# Side-chain swaps in a nanobody against a YdhG-like protein

The target was a YdhG-like domain-containing protein from Devosiaceae.

Target sequence: MVADLLQIVRSFPQPVADLAQNLALTLLSVRPDLDAKARLGWGSVNYRHPTAGFVCAIFPMEDHVSLVFEHGRLLSSPLLEGDGKQVRFIRFEPGTPIPEDEIAILLAEAIALKA

Starting nanobody, numbered sequentially rather than by an antibody scheme: EVQLVESGGGLVQAGGSLRLSCVASGITIRNSVLAWYRQPPGNERDWVATINVKNAEYADSVKGRFTVSRDNAKNTLYLQMNSLEPEDTATYYCWDFFTEIWGQGTLVTVSS

In silico complex, binder last:
């Protein structure tokens, strides 16, 4: 998990790399049952639940980090952005606190939808 | 309104090269994950390449021949296609992951 994320963020600005790592640690803290795997070509770390399958992905970007939900349309968090058919995401800026409680609620909802 | 407009397609001989462009409006491509797909005549759309910031991935069939790139200042995605083969004949589409919007496509025909 750590090695996979480091491989992706190595070439990003340090504030983005730090934020992505902090977000990954937050996901681990909130849902230690998720398995993280890198998709090096897409530049993302994908998170899977053992029985629910794919849940979300961390996408480091040039100046922010997005937490992406492939079927986010079905989720109800006010943090979610996006106008796509299914995809929703939360944009995190460097220097802004990660809202752990809100993320925990959202992850539980995303896992429940796939059960 | 988000729009993606492909251009640069045409007829080319096998072994030749083309560069496709996809001009975006309504989004800033710097903040997007973008991809090229292609649809051969009578077939489904196939993934070709994806670009996200400093990372790119290619389908096995185009590795070493195709290069995806972008110009943030022009808000434009490119596909450089070298060593073209007749099997590369298709309509090429650009696609934005976050908005899930497709372009209208540009036709590439590779003749022997």
């Amino acid at each position: 998990m750590v090695a996979d994320l480091l491989q992706i963020v190595r070439s990003f600005p340090q504030p983005v790399a730090d934020l992505a790592q902090n977000l990954a640690l937050t996901l681990l803290s909130v849902r230690p049952d998720l398995d993280a795997k890198a998709r090096l070509g897409w530049g993302s770390v994908n998170y899977r639940h053992p029985t629910a399958g794919f849940v979300c992905a961390i996408f480091p970007m040039e100046d922010h980090v997005s937490l992406v939900f492939e079927h986010g349309r079905l989720l109800s968090s006010p943090l979610l952005e996006g106008d796509g058919k299914q995809v929703r995401f939360i944009r995190f800026e460097p220097g802004t606190p990660i809202p752990e409680d809100e993320i925990a609620i959202l992850l539980a909802e995303a896992i429940a939808l796939k059960a | 309104e988000v729009q993606l407009v492909e251009s640069g397609g045409g007829l080319v001989q096998a072994g030749g090269s083309l560069r496709l462009s996809c001009v975006a409006s309504g989004i800033t491509i710097r903040n997007s994950v973008l991809a090229w797909y292609r649809q051969p005549p009578g077939n489904e759309r196939d993934w070709v390449a994806t670009i996200n910031v400093k990372n790119a991935e290619y389908a096995d069939s185009v590795k070493g021949r195709f290069t995806v790139s972008r110009d943030n200042a022009k808000n434009t995605l490119y596909l450089q296609m070298n060593s073209l083969e007749p099997e590369d004949t298709a309509t090429y589409y650009c696609w934005d992951f976050f908005t899930e919007i497709w372009g209208q496509g540009t036709l590439v025909t590779v003749s022997s």

All structures and outcomes were computed rather than measured, with each effect judged by comparing predicted interfaces.

Round 1. The F98V/E100H form of the binder was predicted to grip the target far less tightly than the starting design, the first incumbent. In CDR3, F98 had rested against target V68 and F89, while E100 had hydrogen-bonded to the backbone of target K85, Q86 and V87. The variant could not be placed reliably. A shorter hydrophobic side chain, the missing carboxylate or both may have been responsible.

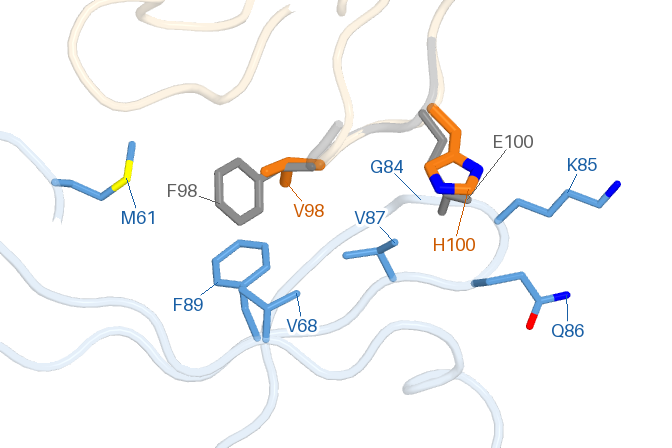
F98V and E100H laid onto the earlier pose near target V68, K85, Q86, V87 and F89, with old side chains gray, new ones orange and target residues blue. Dashes in these pictures mark polar contacts in a single prediction; the text follows the consensus of the predictions, so the two can differ.

Round 2. Predicted affinity for K54S with F98G was severely compromised. K54, in CDR2, had touched target S11, and glycine left position 98 with no side chain to cover target V68 and F89. No dependable binding orientation emerged, so the lost hydrophobic packing was only a plausible cause.

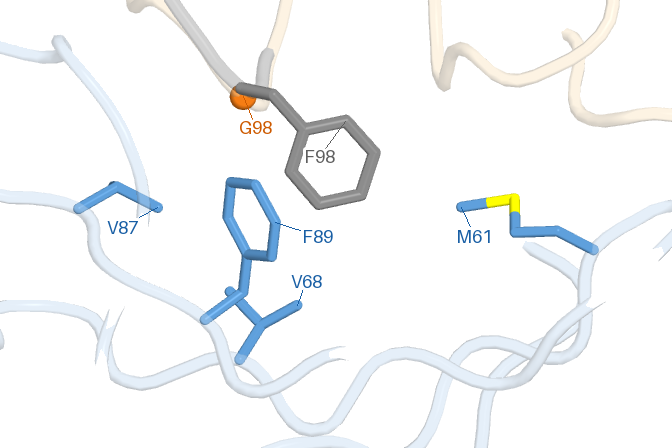
F98G beside target M61, V68, V87 and F89.

Round 3. The N55A/F97Y variant was expected to associate more readily than the incumbent, and both swaps were kept. In CDR3, tyrosine preserved the ring's contacts with target W42, F59 and V68, gave up V87 and added a hydrogen bond to target E70. Its hydroxyl seemed well suited to an acidic group beside a hydrophobic patch. In CDR2, A55 settled against target G41, which asparagine had only grazed, and may also have helped.

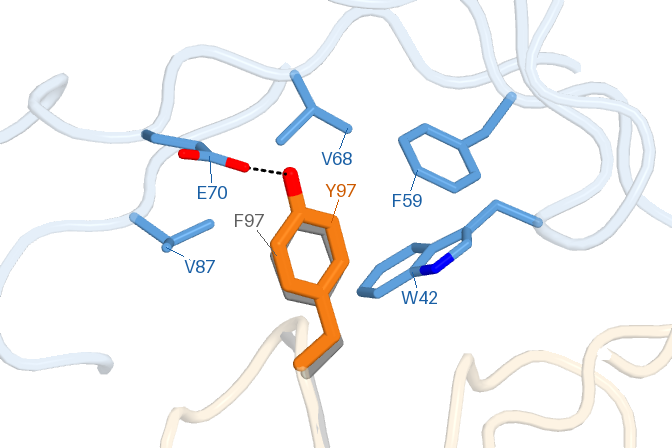
F97Y among target W42, F59, V68, E70 and V87.

Round 4. With S32D and Y97P, the binder's modelled grip was far looser. S32, in CDR1, had scarcely reached target M61, whereas Y97 had been closely engaged. Proline offered neither an aromatic ring nor a hydroxyl and constrained the backbone, making it the likelier culprit, although the predicted complex was too uncertain to interpret.

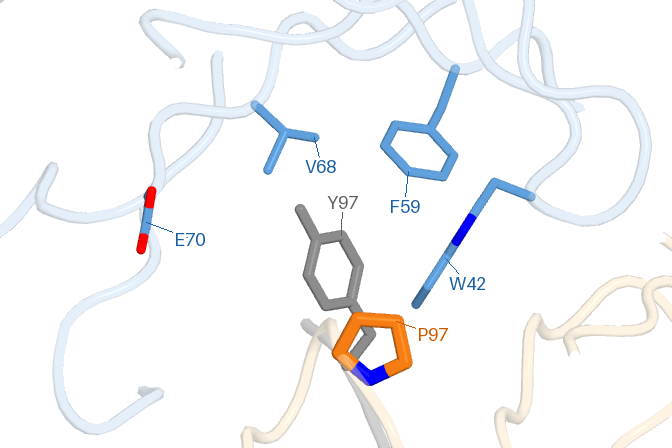
Y97P near target W42, F59, V68 and E70.

Round 5. For N31D with S32T, computed affinity improved, and this CDR1 pair joined the incumbent. D31 retained the contact with target H64 and formed a salt bridge with target R91, an attraction that apparently outweighed the nearby negative charge of target D63. T32, like serine, only brushed target M61, while binder F98 gained packing against that methionine.

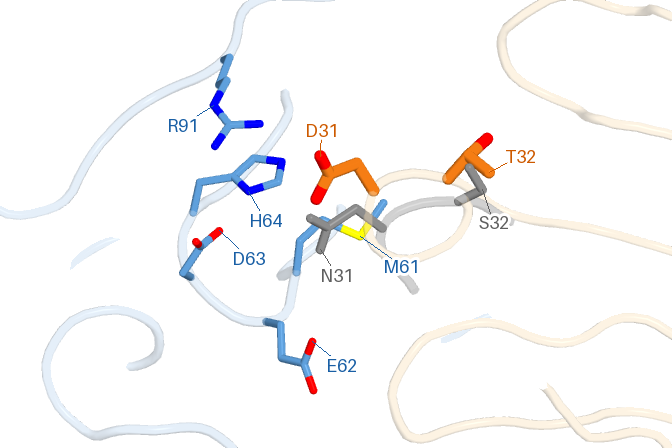
N31D and S32T alongside target M61, D63, H64 and R91.

Round 6. The K54R/Y97F variant was predicted to associate less readily than the incumbent. K54 had by now come to lie against target F12; arginine kept that contact and added hydrogen bonds to target S11 and a salt bridge with target E62. However, F97 could not hydrogen-bond to target E70, and binder V53 lost contact with target E62. The result suggested that the tyrosine hydroxyl mattered.

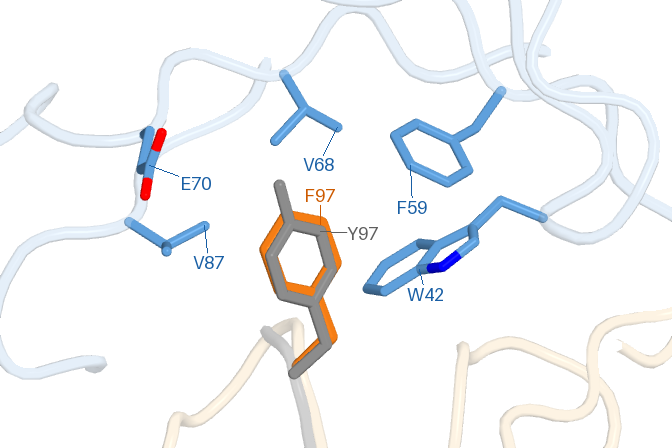
Y97F with target W42, F59, V68, E70 and V87.

Round 7. The D31W/A55Y form was modelled as holding the target far less tightly. W31 hydrogen-bonded to target D63 but forfeited the salt bridge with target R91. Y55 exchanged target G41 for I8, F12 and G43, with a hydrogen bond to the I8 backbone. Binder R30 and K54 lost their packing on target E62 and F12, respectively, so the bulky rings may have disturbed more than they supplied.

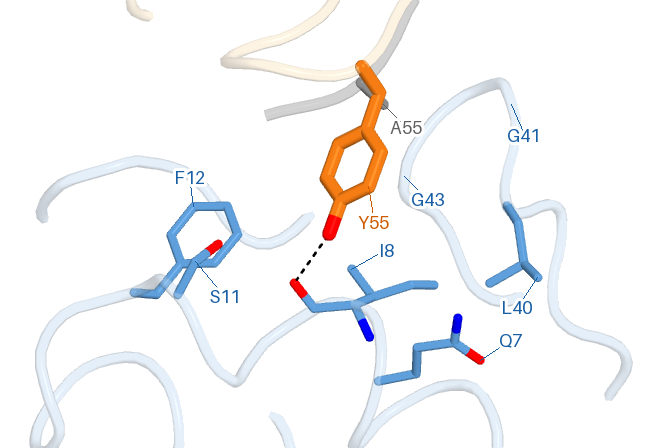
A55Y near target I8, F12, G41 and G43.

Round 8. Expected affinity for R30V with A55Q was compromised. In CDR1, R30 had formed salt bridges with target E62 and D63, which uncharged valine could not replace. Q55 traded packing on target G41 for a hydrogen bond to the target L40 backbone. Neither that bond nor a new salt bridge from binder K54 to target E62 appeared to offset the losses.

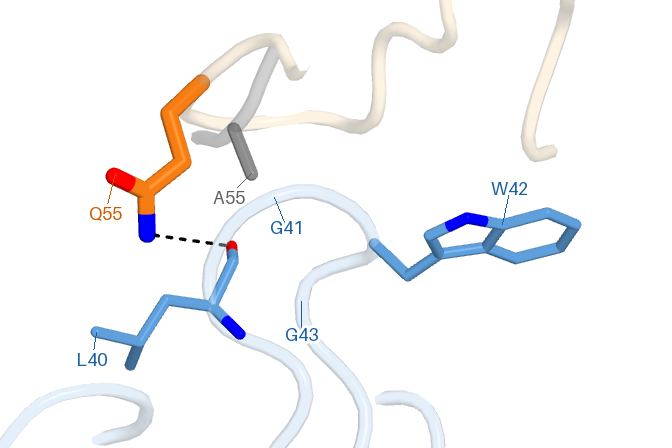
A55Q beside target L40, G41, W42 and G43.

Round 9. The variant carrying V33M and T50K was computed to associate far less readily. M33, in CDR1, still met target W42 and F59, and K50, in CDR2, still met target W42. Elsewhere, binder D31 left target H64 and binder K54 paired with target E62. These contacts did not explain so large a drop, though longer side chains may have crowded the tryptophan or buried a charge.

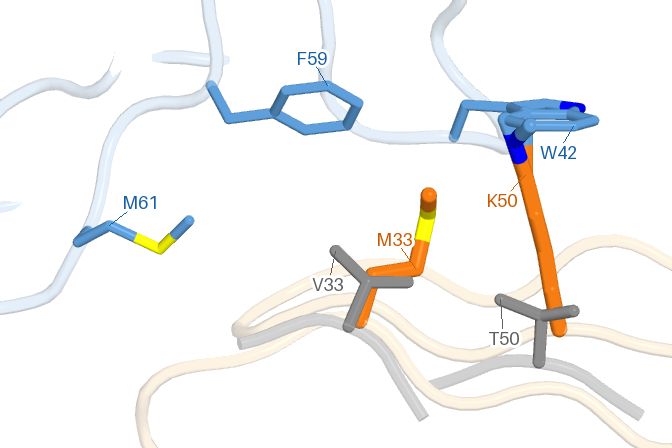
V33M and T50K around target W42, F59 and M61.

Round 10. The R30K/D31Y binder had a weaker predicted grip than the incumbent. Although still positive, K30 made neither of arginine's salt bridges with target E62 and D63. Y31 touched target H64 and hydrogen-bonded to target D63, but lost the pairing with target R91. Binder V53 also slipped off target E62. As in round 7, a new hydrogen bond seemed poor compensation for lost charge pairing.

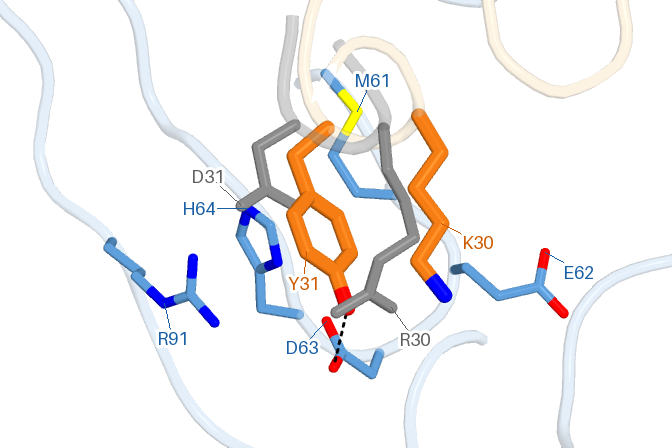
R30K and D31Y near target E62, D63, H64 and R91.

Round 11. For E57L with Y97H, modelled affinity fell sharply. In CDR2, E57 had made a salt bridge with target R39 and a hydrogen bond to target W42, both beyond a leucine side chain. Histidine offered a smaller, more polar ring at position 97. No trustworthy complex was obtained, and the blame could not be divided.

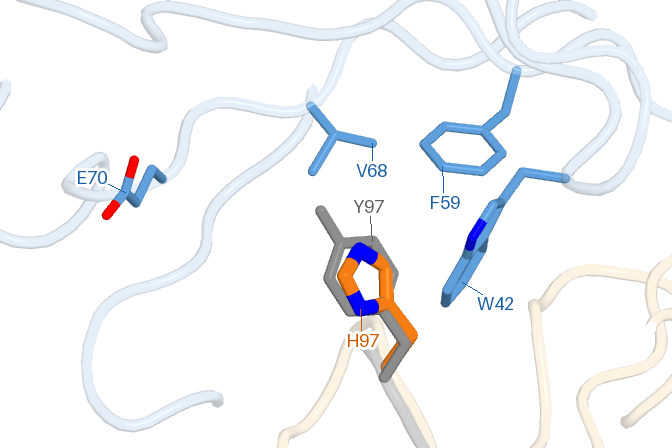
Y97H beside target W42, F59, V68 and E70.

Round 12. The V53P/A56T variant was expected to associate less readily than the incumbent. In CDR2, V53 had spanned target F12, M61 and E62, while proline reached only M61. Position 56 stayed at the fringe of target G41. Binder K54 gained polar contacts with target S11 and E62, but binder D31 lost target H64. Reduced packing at position 53 was a reasonable explanation.

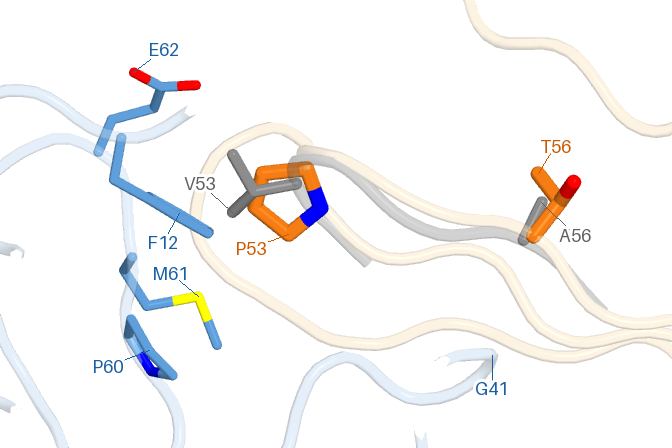
V53P and A56T with target F12, G41, M61 and E62.

Round 13. The R30K/Y97H form was computed to grip less tightly. K30 kept a salt bridge with target D63 but not E62, and binder V53 also parted from E62. H97 still touched target W42 and hydrogen-bonded to target E70, yet lost target F59 and V68, suggesting that this position needed packing as well as polarity. The larger drop in round 11, which shared Y97H, hinted that E57L had carried its own cost.

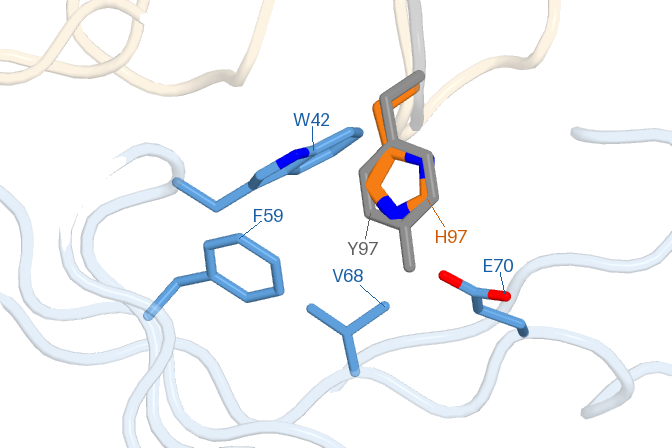
Y97H among target W42, F59, V68 and E70.

Round 14. Predicted affinity for A55T with E100D was reduced. T55 added a hydrogen bond to the backbone of target G41, but D100 lost the backbone hydrogen bonds to target K85, Q86 and V87. Aspartate had the same charge as glutamate but, being one methylene shorter, apparently lacked the reach. The salt bridge from binder E57 to target R39 also disappeared.

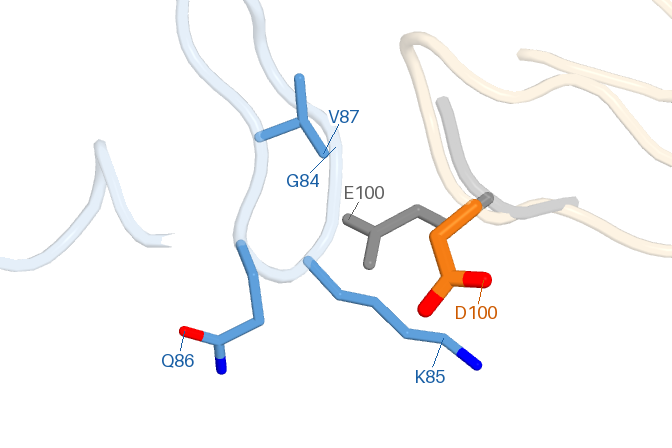
E100D beside target G84, K85, Q86 and V87.

Round 15. The K54R/F98L variant was predicted to associate more readily, and it became the incumbent. Beyond lysine's contact with target F12, R54 hydrogen-bonded to the target S11 backbone and formed a salt bridge with target E62. L98 kept target V68 and F89 while releasing M61 and S66. Arginine had made similar contacts in round 6, but this time Y97 was retained. The added polar bonds may have driven the gain, though leucine may also have fitted better.

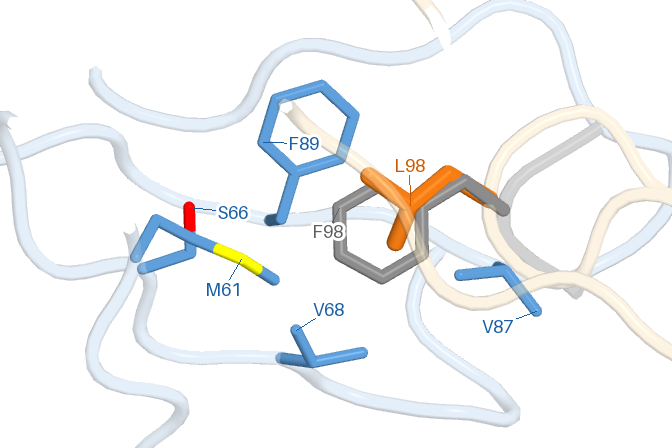
F98L near target M61, S66, V68 and F89.

Round 16. With R30K and R54I, the binder was expected to hold on far less tightly. K30 reproduced arginine's contacts with target E62 and D63, which directed suspicion toward position 54. Isoleucine lay against target I8, S11, F12 and G43, but lost the backbone hydrogen bond and the salt bridge. Broader packing did not seem to replace them.

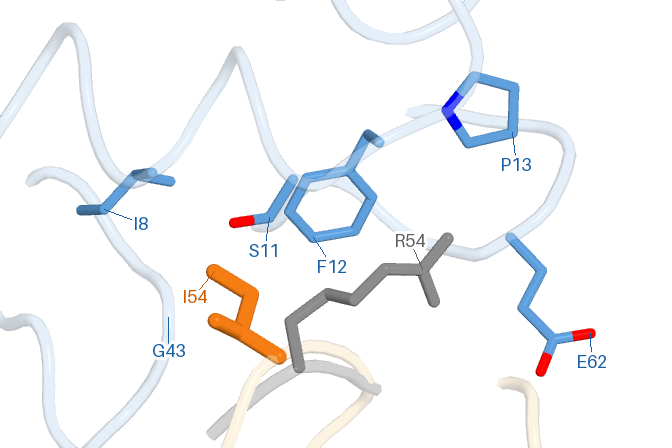
R54I among target I8, S11, F12, G43 and E62.

Round 17. Computed affinity for R30S with N52L was heavily compromised. Serine gave up the salt bridge with target D63. In CDR2, L52 pressed against target W42 and F59 in place of asparagine's hydrogen bond to the W42 backbone, and binder Y97 lost contact with that tryptophan. Leucine may thus have both removed a polar anchor and displaced a neighbor.

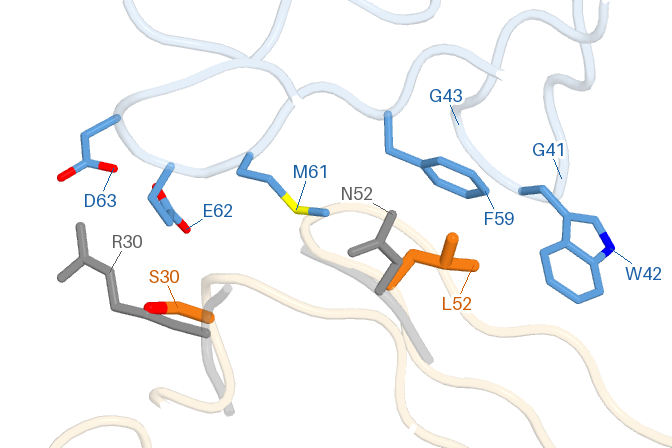
R30S and N52L with target W42, F59, E62 and D63.

Round 18. The V53P/L98F variant was modelled as associating far less readily than the incumbent. P53 kept target F12 and M61 but lost E62, and binder D31 lost its salt bridge with target R91. F98 spread beyond target V68 and F89 onto F59, M61 and S66. Since phenylalanine had served in earlier incumbents and proline had also accompanied a decline in round 12, V53P was the stronger suspect.

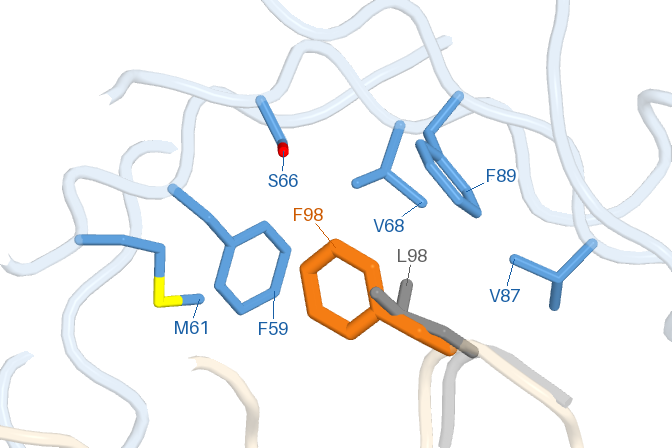
L98F beside target F59, M61, S66, V68 and F89.

Round 19. The Y97I/L98I form was predicted to grip far less tightly. I97 retained only target F59, losing W42, V68 and the hydrogen bond to E70. I98 kept target F89 but not V68. Both new side chains were hydrophobic, so their shape and the missing hydroxyl were the probable shortcomings.

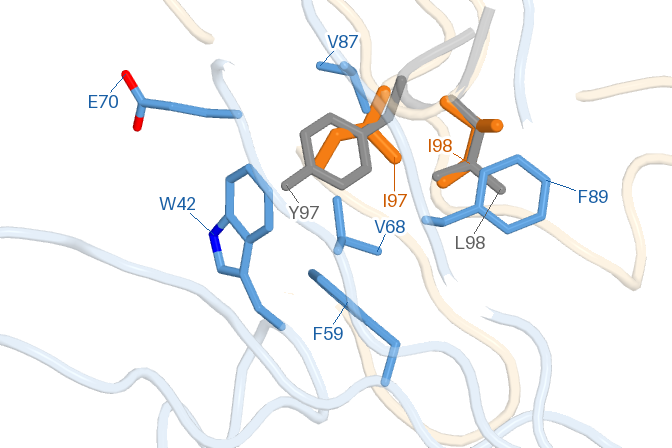
Y97I and L98I near target W42, F59, V68, E70 and F89.

The best design overall was the incumbent from round 15. It carried N31D, S32T, K54R, N55A, F97Y and F98L, had a confidently modelled interface, and was predicted to bind far better than the starting nanobody.

Final sequence: EVQLVESGGGLVQAGGSLRLSCVASGITIRDTVLAWYRQPPGNERDWVATINVRAAEYADSVKGRFTVSRDNAKNTLYLQMNSLEPEDTATYYCWDYLTEIWGQGTLVTVSS

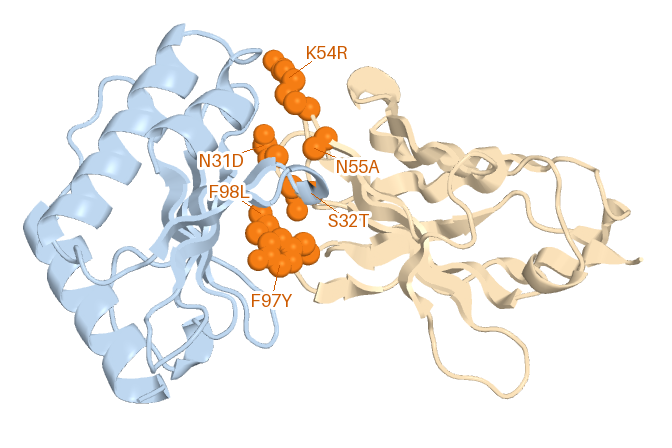
The whole final complex, with the target pale blue, the binder pale orange and side chains that differ from the start as orange spheres.

The predictions favored a binder that covered the target's hydrophobic patch of W42, F59, V68 and F89. Tyrosine at binder position 97 combined ring packing with a hydrogen bond to target E70, and position 98 accommodated leucine or phenylalanine. Binder V33, T50 and the unchanged W95 surrounded target W42, while V53 met target F12, M61 and E62, and a small alanine at 55 sat with E57 against target G41.

Around this patch, the predictions favored polar side chains of suitable charge and length: binder R30 for target D63, D31 for target R91, and R54 for target E62 and S11. Binder N52 anchored the backbone of target W42, and E100 that of target K85 to V87.

They disfavored proline at binder position 53, replacing the tyrosine at 97, glycine or beta-branched residues at 98, longer side chains at 33 and 50 together, a shortened acid at 100, and trading salt bridges for bulk. Because swaps always came in pairs, these preferences for individual positions remained inferences.